Target, a tetratricopeptide repeat protein from Actinomycetes (possibly one domain of it): LGTEHPDTLKSRSNLAYAYQSVGRLDEAIPLYESVLSDSERKQGTEHPDTLKSRSNLAYAYQSVGRLDEAIPLYDIVLTVSEVILGTEHPDTLKSRSNLAY

Starting antibody Fv: VH: DVQLQESGPSLVKPSQTLSLTCSVTGDSVSSLRNSWIRKFPGNRLEYMGYVRNDDNTYYNPSLKSRISITRDTSKNQYYLDLNSVTTEDTATYYCANRALVYWGQGTLVTVSA VL: DIVLTQSPATLSVTPGNSVSLSCRASQSVGGLLHWYQQKSHESPRLLIKFASSSVSGIPSRFSGSGSGTDFTLSINSVETEDFGMYFCQQAQSFPFTFGGGTKLEIK

The predicted pose of the binder on its target:
């Protein structure tokens, strides 16, 4: 499978999380960055996996004290949710269980 | 549904403070990002800034020393204050929420001696 | 600040024909690019969110594409109500910025 396959993206995200869990942040952050970029290109900005990837990267930045990089990422995740809630049909919103505004 | 409406003066003298109110119905200022945008003569749009639901504010650096955005959740309103205006501040001012999904009608403010 | 350059500045089209409007960013905005329409005496209206995602209530003849720095708004079979200004807006980095606009006009 190629590096941009959805299954490969999830595996790479899990690997990045494992690195972070054992404090190997210099290995986790570049991997999270790559996963986010690939997920946004392949799955789109609104996809739950892309939102998750963005949150994970923000948390990794926060964990190493890079707050000026973390805060904008969290803000983007919130903003994507706001746009979805403001532009989606009520029926569509009922099928998106992870939206809370 | 969601409606935003700007209110305030249409004419302001140079050096004074421009004060505008955005009244929101069908949505809440306590849960959403609350923004001000202006459109200059010649169709240039500028994102002025916003106040968040936790009262943190983010201002365009071009306006930081002159701009204040505040909100009043009990009235479901938020406000723009722009200090020390000049004729270059003549523009149509819009309020908008949900990251610019909903827009007010806009109000033209002219700064003239 | 991220500069958004829209081209052409003015686009003259006969109703029924299709057009493409360009927005180029001075640095990557990923997929965080929105398109707005503004007709005379109206406020802006969101047409396309996140570069290519449809918005409820917007005619399907409007579509968007692109990622990173190069974005396109396409209008398939332009109708008379489509004439007006079109703006792109990036939401990647504050201060958020707008392009200079493309005026879509008849003929």
């Amino acid at each position: 499978l190629g590096t941009e396959h959805p299954d490969t993206l999830k595996s790479r995200s899990n690997l990045a999380y494992a690195y972070q869990s054992v404090g190997r942040l210099d290995e986790a952050i570049p991997l999270y960055e790559s996963v986010l970029s690939d997920s946004e290109r392949k799955q789109g900005t609104e996809h739950p996996d892309t939102l998750k990837s963005r949150s994970n990267l923000a948390y990794a930045y926060q964990s190493v004290g890079r707050l000026d990089e973390a805060i904008p990422l969290y803000d983007i995740v919130l903003t994507v949710s706001e746009v979805i809630l403001g532009t989606e049909h009520p029926d569509t919103l009922k099928s998106r269980s992870n939206l809370a505004y | 549904d969601v409606q935003l409406q700007e209110s305030g003066p249409s004419l302001v003298k140079p050096s004074q403070t421009l004060s505008l109110t955005c009244s929101v119905t069908g949505d809440s200022v306590s849960s959403l990002r609350n923004s001000w945008i202006r459109k200059f003569p010649g169709n240039r749009l500028e994102y002025m800034g916003y106040v968040r639901n936790d009262d943190n504010t983010y201002y365009n650096p071009s306006l930081k020393s002159r701009i204040s955005i505040t909100r009043d959740t009990s009235k479901n309103q938020y406000y723009l204050d722009l200090n020390s205006v000049t004729t270059e501040d003549t523009a149509t001012y819009y309020c908008a929420n949900r990251a610019l999904v909903y827009w007010g009608q806009g109000t033209l403010v002219t700064v003239s001696a | 600040d991220i500069v958004l350059t829209q081209s052409p500045a003015t686009l003259s089209v006969t109703p029924g024909n299709s057009v493409s409007l360009s927005c180029r960013a001075s640095q990557s905005v990923g997929g965080l690019l929105h398109w707005y329409q503004q007709k005379s005496h109206e406020s802006p209206r969101l047409l396309i969110k996140f570069a290519s995602s449809s918005v409820s209530g917007i005619p399907s003849r409007f579509s968007g594409s692109g990622s990173g720095t190069d974005f396109t708004l396409s209008i398939n079979s332009v109708e008379t109500e489509d004439f007006g200004m079109y703006f792109c807006q990036q939401a990647q980095s504050f201060p958020f910025t707008f392009g200079g606009g493309t005026k879509l006009e008849i003929k």

The site comprises a target helix bearing Asp75, Ile76, Thr79, Val80 and Val83, the adjoining Gly86, Thr87 and Glu88, and a loop carrying Thr45 and Glu46. It offers nonpolar surface bordered by acidic side chains. Antibody residues are marked HC (heavy chain) or LC (light chain), and unmarked residues are the target's. Numbering is sequential along each chain. All structures are predicted, and every judgment of binding is computed from them rather than measured. Each design is built on, and compared with, the best so far, called the template.

The first design makes LC Gly30→Ser and LC Gly31→Ala in CDR-L1, where both glycines graze Glu40 and the latter also Thr45. The pair is expected to reduce affinity greatly, and no reliable pose emerges. The loop may need the backbone freedom of glycine at one or both positions.

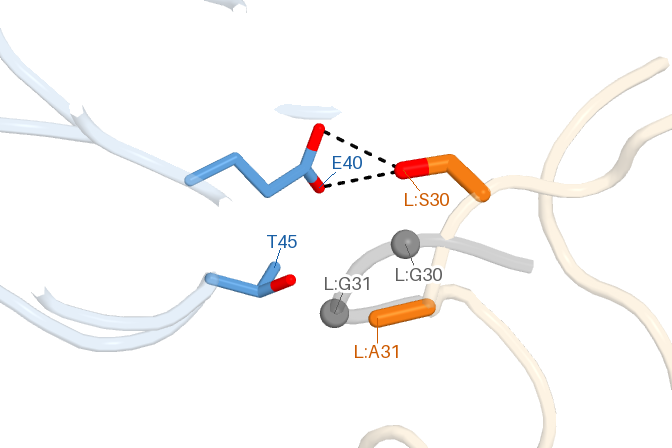
LC Gly30→Ser and LC Gly31→Ala near Glu40 and Thr45, with old side chains gray, new ones orange and target residues blue. Only one of the repeated predictions is pictured each time, with dashes for its possible hydrogen bonds; the text goes by what most predictions agree on, which may be fewer bonds.

HC Leu32→Asn alters a CDR-H1 residue that skims Glu82, while LC Phe96→Trp alters a CDR-L3 residue without steady target contact. A large enhancement of affinity is expected, and this design becomes the template. HC Asn32 remains marginal, but LC Trp96 packs against Thr79. HC Arg33 gains packing on Leu78 and Glu82 and a salt bridge to Glu82, while HC Arg52 loses its bridge to Asp75. The larger indole plausibly fills a gap, although neither change is tested alone.

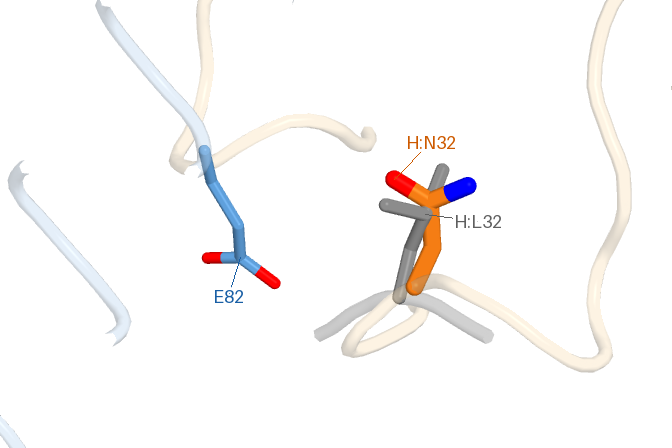
HC Leu32→Asn beside Glu82.

LC Ala91→Ser adds a hydroxyl to a CDR-L3 residue just within reach of Thr79. Affinity is expected to stay about the same, so the template stands. The serine brushes Ile76 and Thr79, and HC Arg98 gains a hydrogen bond to the Leu85 backbone. Either small side chain seems to fit.

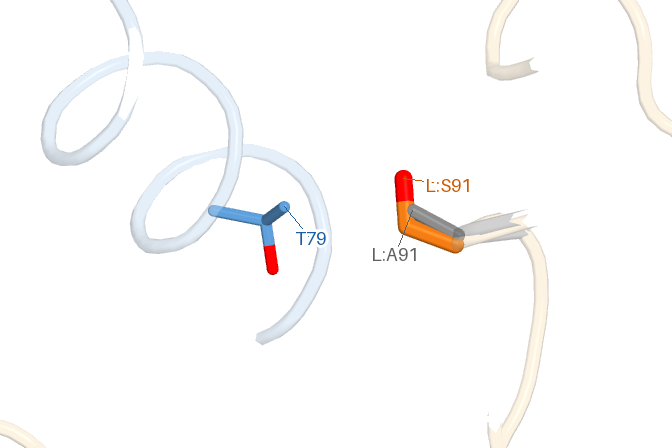
LC Ala91→Ser beside Thr79.

In CDR-H2, HC Arg52→Lys replaces a residue now only lightly touching Leu78. This change is expected to enhance affinity and is carried into the template. The lysine is equally peripheral, and a backbone hydrogen bond between HC Arg33 and Glu82 disappears, so the contacts do not explain the gain.

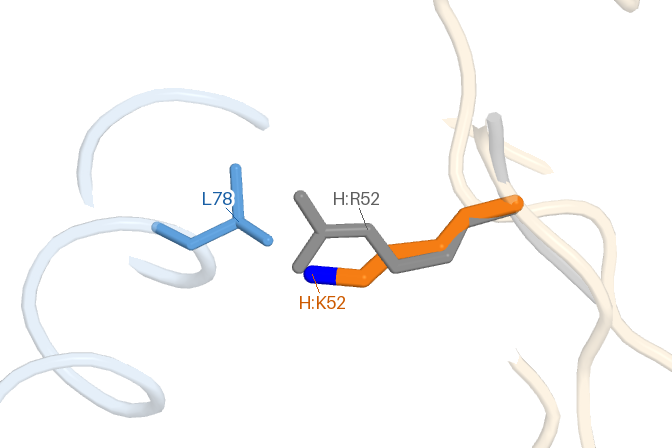
HC Arg52→Lys beside Leu78.

The next design combines HC Val101→Phe with LC Ala91→Leu. The CDR-H3 valine rests on Val83, Gly86 and Thr87, whereas the alanine skims Ile76 and Thr79. Reduced affinity is expected. LC Leu91 packs on Thr79, but HC Phe101 keeps only Thr87. Also lost are HC Ala99 packing on Glu82, LC Leu32 packing on Thr45 and the LC Lys49 hydrogen bond to Thr87. Either replacement could be displacing its neighbors.

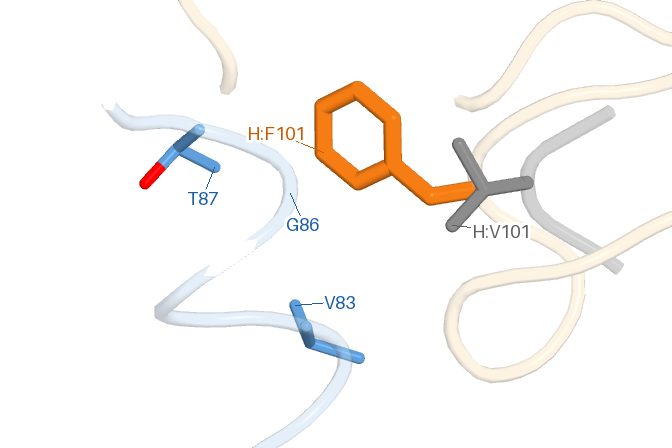
HC Val101→Phe with Val83, Gly86 and Thr87.

HC Tyr102→Leu removes a ring that packs on Gly86 and hydrogen-bonds to its backbone, and LC Phe94→Tyr extends a ring lying against Asp75. Together they are expected to leave affinity essentially unchanged, and neither is kept. HC Leu102 has no steady contact, while LC Tyr94 adds a hydrogen bond to Asp75. HC Arg33 also bridges to Asp75, and LC Val55 packs on Thr87. Gains and losses may cancel, or each may matter little.

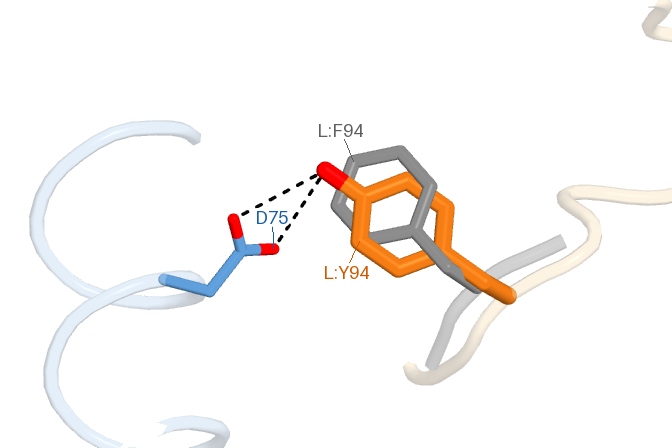
LC Phe94→Tyr beside Asp75.

LC Leu32→Gly and LC Phe94→Leu shrink side chains that pack, respectively, on Thr45 and Ile76 and on Asp75. This design is expected to reduce affinity. The new residues only graze Thr45 and Asp75; HC Ala99 loses its packing on Thr79, and LC Lys49 its hydrogen bond to Thr87. New contacts from LC Gln92 to Ile76 and HC Arg33 to Asp75 apparently fail to compensate.

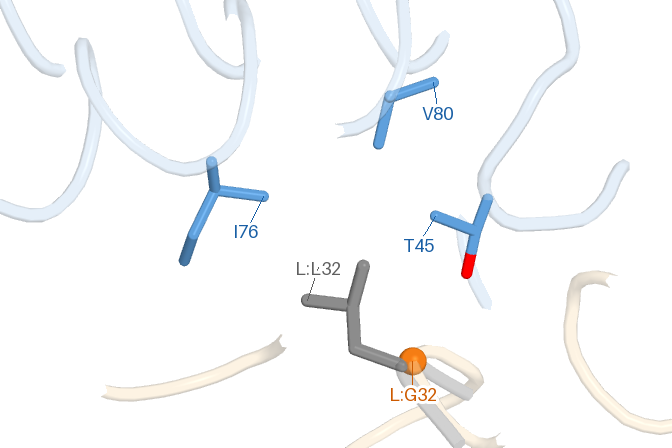
LC Leu32→Gly with Thr45, Ile76 and Val80.

HC Val101→Leu lengthens the residue seated on Val83, Gly86 and Thr87 by a single carbon. The expected result is a sharp reduction in affinity. The leucine barely reaches Val83, HC Tyr102 leaves Gly86 and HC Ala99 leaves Glu82, although HC Ser31 gains a backbone hydrogen bond with Arg96 and HC Arg33 bridges to Asp75. Valine's compact, β-branched shape probably matters more than hydrophobicity, and size alone is no guide, since the design with phenylalanine here suffers less.

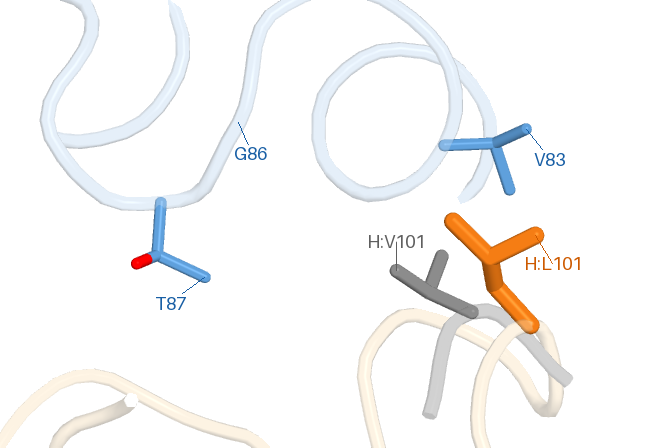
HC Val101→Leu with Val83, Gly86 and Thr87.

HC Arg33→Gly is paired with LC Phe94→Leu. The arginine packs on Leu78 and Glu82, hydrogen-bonds to Thr79 and forms a salt bridge with Glu82; the phenylalanine covers Asp75. Affinity is expected to fall steeply, and the model finds no dependable pose. Losing the arginine's charge and reach is the likelier cause, though the effects are not separated.

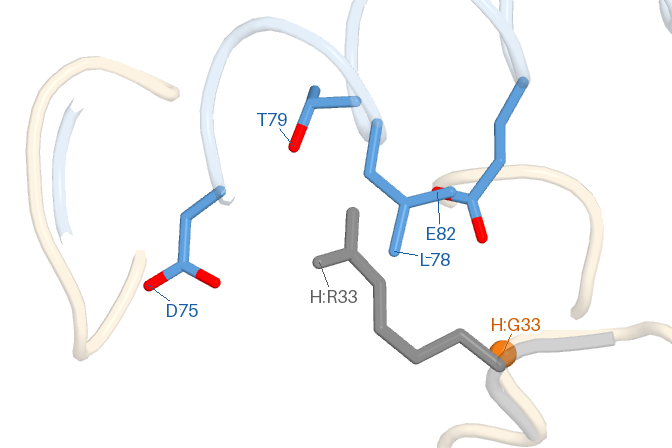
HC Arg33→Gly, overlaid on the template's pose, with Asp75, Leu78, Thr79 and Glu82.

Within CDR-H3, HC Arg98→Val alters a residue lying on Gly86, and HC Val101→Met alters the contact with Val83, Gly86 and Thr87. These changes are expected to reduce affinity severely. The complex cannot be placed with confidence. A flexible methionine may fit the valine's space poorly, but the missing arginine could also contribute.

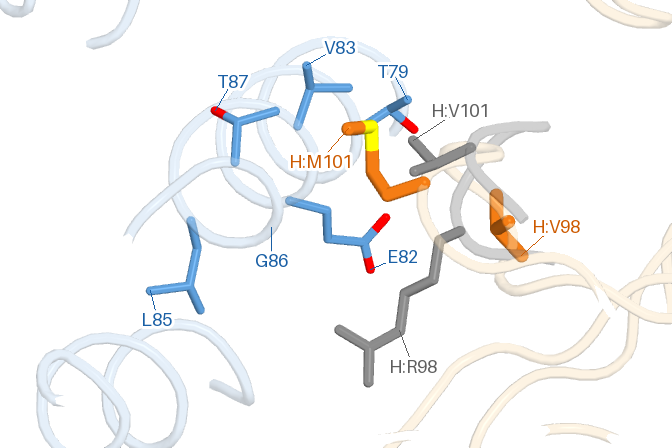
HC Arg98→Val and HC Val101→Met with Thr79, Glu82, Val83, Leu85, Gly86 and Thr87.

LC Ser56→Gly trims a CDR-L2 residue that makes only glancing contact with Thr87 in the template. No appreciable effect on affinity is expected, and the serine stays. The glycine has no steady contact, suggesting that this edge of the interface contributes little.

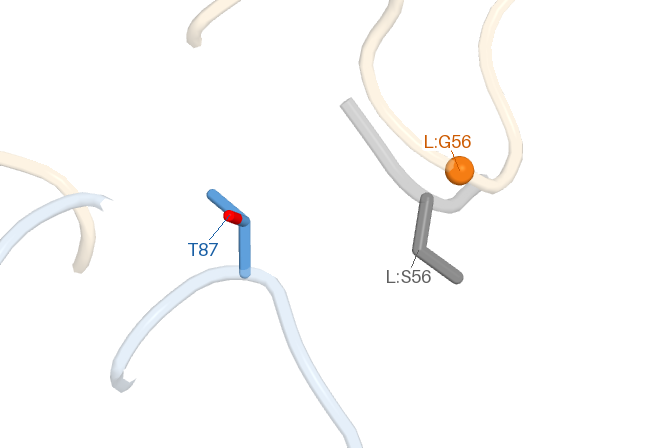
LC Ser56→Gly beside Thr87.

LC Leu32→Ala shortens the CDR-L1 side chain packed against Thr45 and Ile76. On its own, this is expected to reduce affinity greatly, with no credible pose remaining. Leucine probably supplies needed packing between the target's loop and helix. The contacts do not explain why the earlier design with glycine here loses less.

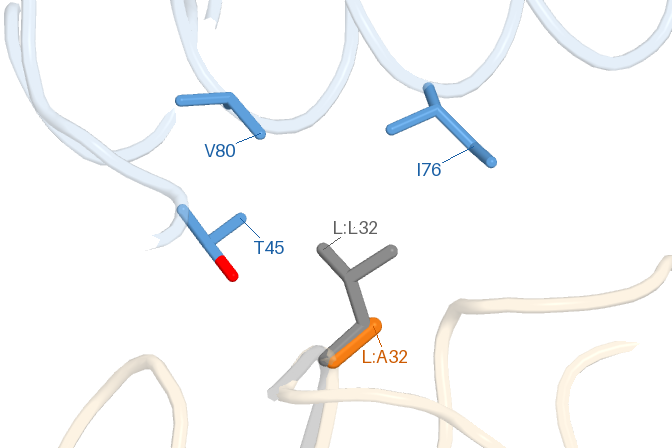
LC Leu32→Ala, overlaid on the template's pose, with Thr45, Ile76 and Val80.

LC Phe50→Lys and LC Ser53→Asp put charges into CDR-L2. The phenylalanine spans Thr45, Glu46, Val80 and Val83, and the serine hydrogen-bonds to Glu46. A large reduction in affinity is expected, and the binding mode becomes uncertain. Lysine would cover the valines poorly and aspartate could repel Glu46, so either may be responsible.

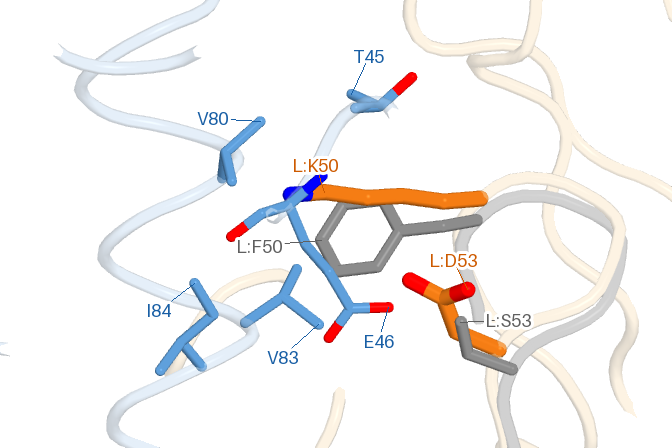
LC Phe50→Lys and LC Ser53→Asp, overlaid on the template's pose, with Thr45, Glu46, Val80, Val83 and Ile84.

HC Ala99→Gly deletes a CDR-H3 methyl group nestled against Thr79 and Glu82. Expected affinity drops markedly. The glycine merely brushes Val83, and LC Lys49 loses its salt bridge to Glu88, although HC Arg33 gains one to Asp75. The methyl probably both fills a small space and steadies the loop.

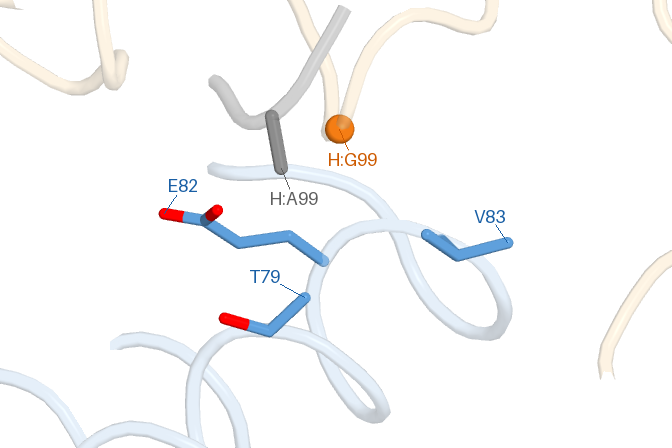
HC Ala99→Gly with Thr79, Glu82 and Val83.

LC Ser53→Lys, at the hydrogen bond to Glu46, is combined with LC Ala91→Ser, at the fringe of Ile76 and Thr79. The design is expected to have much the same affinity as the template and is not adopted. The lysine packs on Glu46 and forms a salt bridge with it, LC Ser91 stays marginal, and LC Phe50 loses Thr45. An exposed ion pair may offer little over the hydrogen bond it replaces.

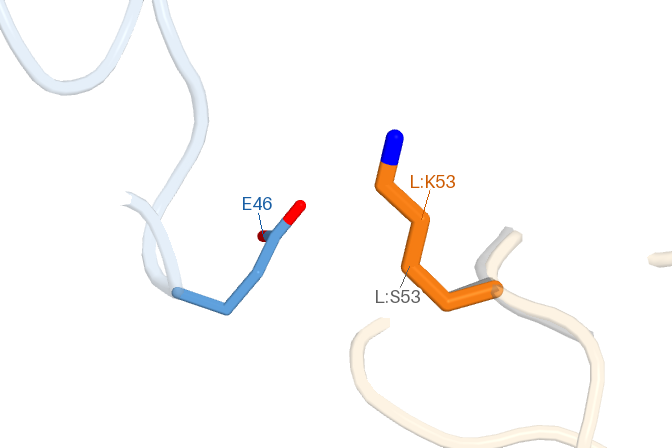
LC Ser53→Lys beside Glu46.

HC Ala99→Lys and LC Ala91→Met lengthen residues near the helix, the former packed on Thr79 and Glu82, the latter skimming Ile76 and Thr79. They are expected to reduce affinity substantially, and no convincing complex is predicted. Crowding around Thr79 by either side chain is plausible, even with Glu82 available to pair with the lysine.

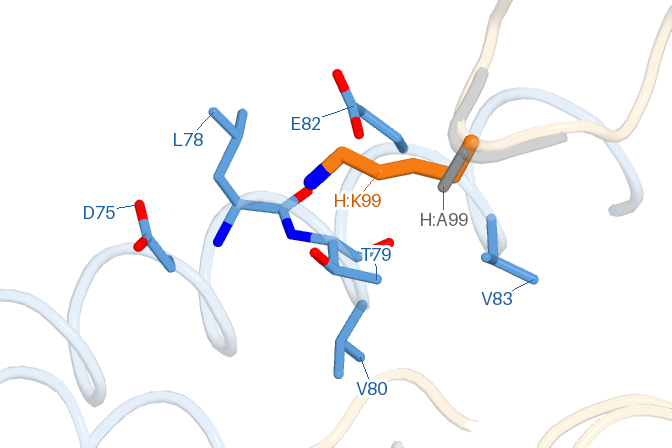
HC Ala99→Lys, overlaid on the template's pose, with Asp75, Leu78, Thr79, Val80, Glu82 and Val83.

HC Arg98→Lys retains the charge of the residue on Gly86, while LC Phe50→Asp replaces the ring over Thr45, Glu46, Val80 and Val83. Greatly reduced affinity is expected, again without a trustworthy pose. A carboxylate beside Glu46 and the valines is the more obvious liability, but the heavy-chain change cannot be excluded.

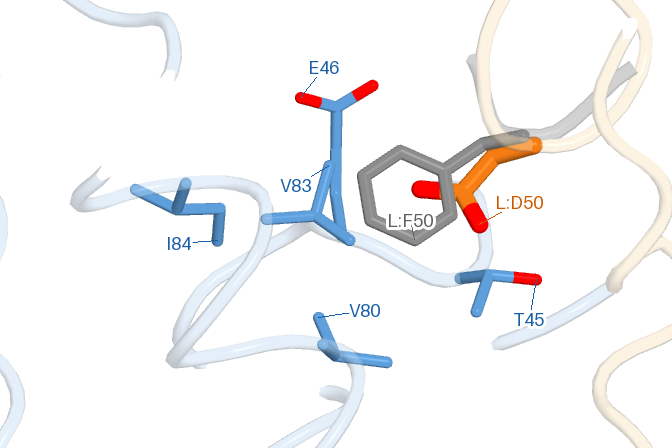
LC Phe50→Asp, overlaid on the template's pose, with Thr45, Glu46, Val80, Val83 and Ile84.

HC Tyr102→Phe removes the hydroxyl from the residue that packs on Gly86 and hydrogen-bonds to its backbone. Affinity is expected to hold steady, and the template is retained. The ring still lies on Gly86, so the hydrogen bond appears dispensable.

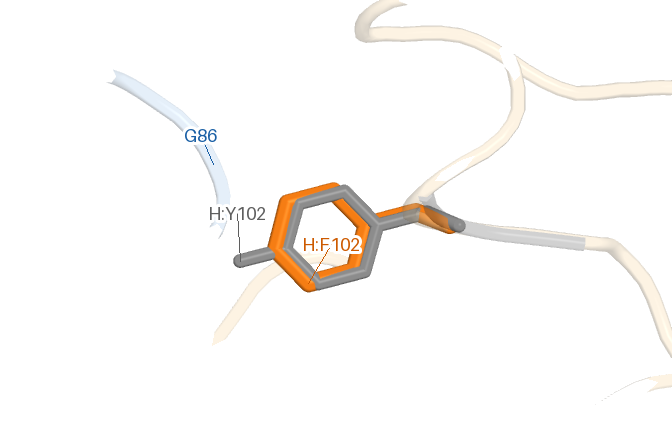
HC Tyr102→Phe beside Gly86.

The best design overall carries HC Leu32→Asn, HC Arg52→Lys and LC Phe96→Trp. It is expected to bind far more strongly than the starting Fv, although its modelled interface is only moderately confident.

Final sequence: VH: DVQLQESGPSLVKPSQTLSLTCSVTGDSVSSNRNSWIRKFPGNRLEYMGYVKNDDNTYYNPSLKSRISITRDTSKNQYYLDLNSVTTEDTATYYCANRALVYWGQGTLVTVSA VL: DIVLTQSPATLSVTPGNSVSLSCRASQSVGGLLHWYQQKSHESPRLLIKFASSSVSGIPSRFSGSGSGTDFTLSINSVETEDFGMYFCQQAQSFPWTFGGGTKLEIK

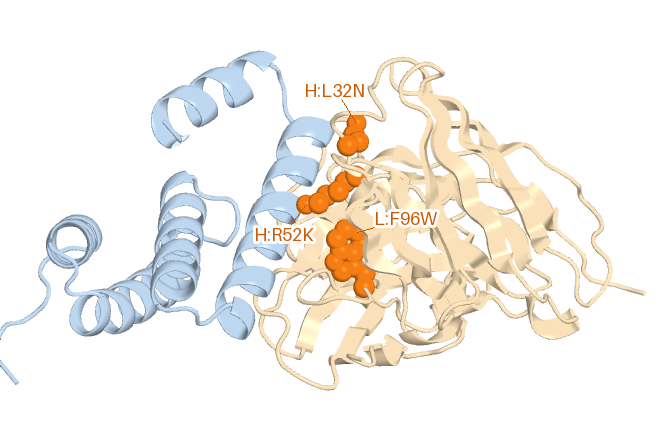
The final complex, with the target pale blue, the binder pale orange and side chains differing from the start as orange spheres.

For this target, the predictions favor closely fitted nonpolar side chains along the helix: HC Ala99 on Thr79 and Glu82, HC Val101 on Val83, Gly86 and Thr87, and LC Leu32 on Thr45 and Ile76. Evidence from paired changes also supports aromatic rings at LC 50, 94 and 96, covering Val80 and Val83, Asp75 and Thr79 respectively. The acidic border is met by HC Arg33 at Glu82 and by the untested framework residue LC Lys49 at Glu46 and Glu88, while lysine is preferred to arginine at HC 52. There is latitude at HC 102 and LC 56, for serine or lysine at LC 53, and for alanine or serine at LC 91.

The predictions argue against removing the HC 99 methyl, shortening LC 32 or replacing the HC 101 valine with longer residues. With less certainty, they discourage charge at LC 50, acid at LC 53, bulk at HC 99 or LC 91, and loss of the arginines at HC 33 and 98 or the glycines at LC 30 and 31. Added polar contacts do not in themselves ensure higher predicted affinity; preserving the packing appears to come first.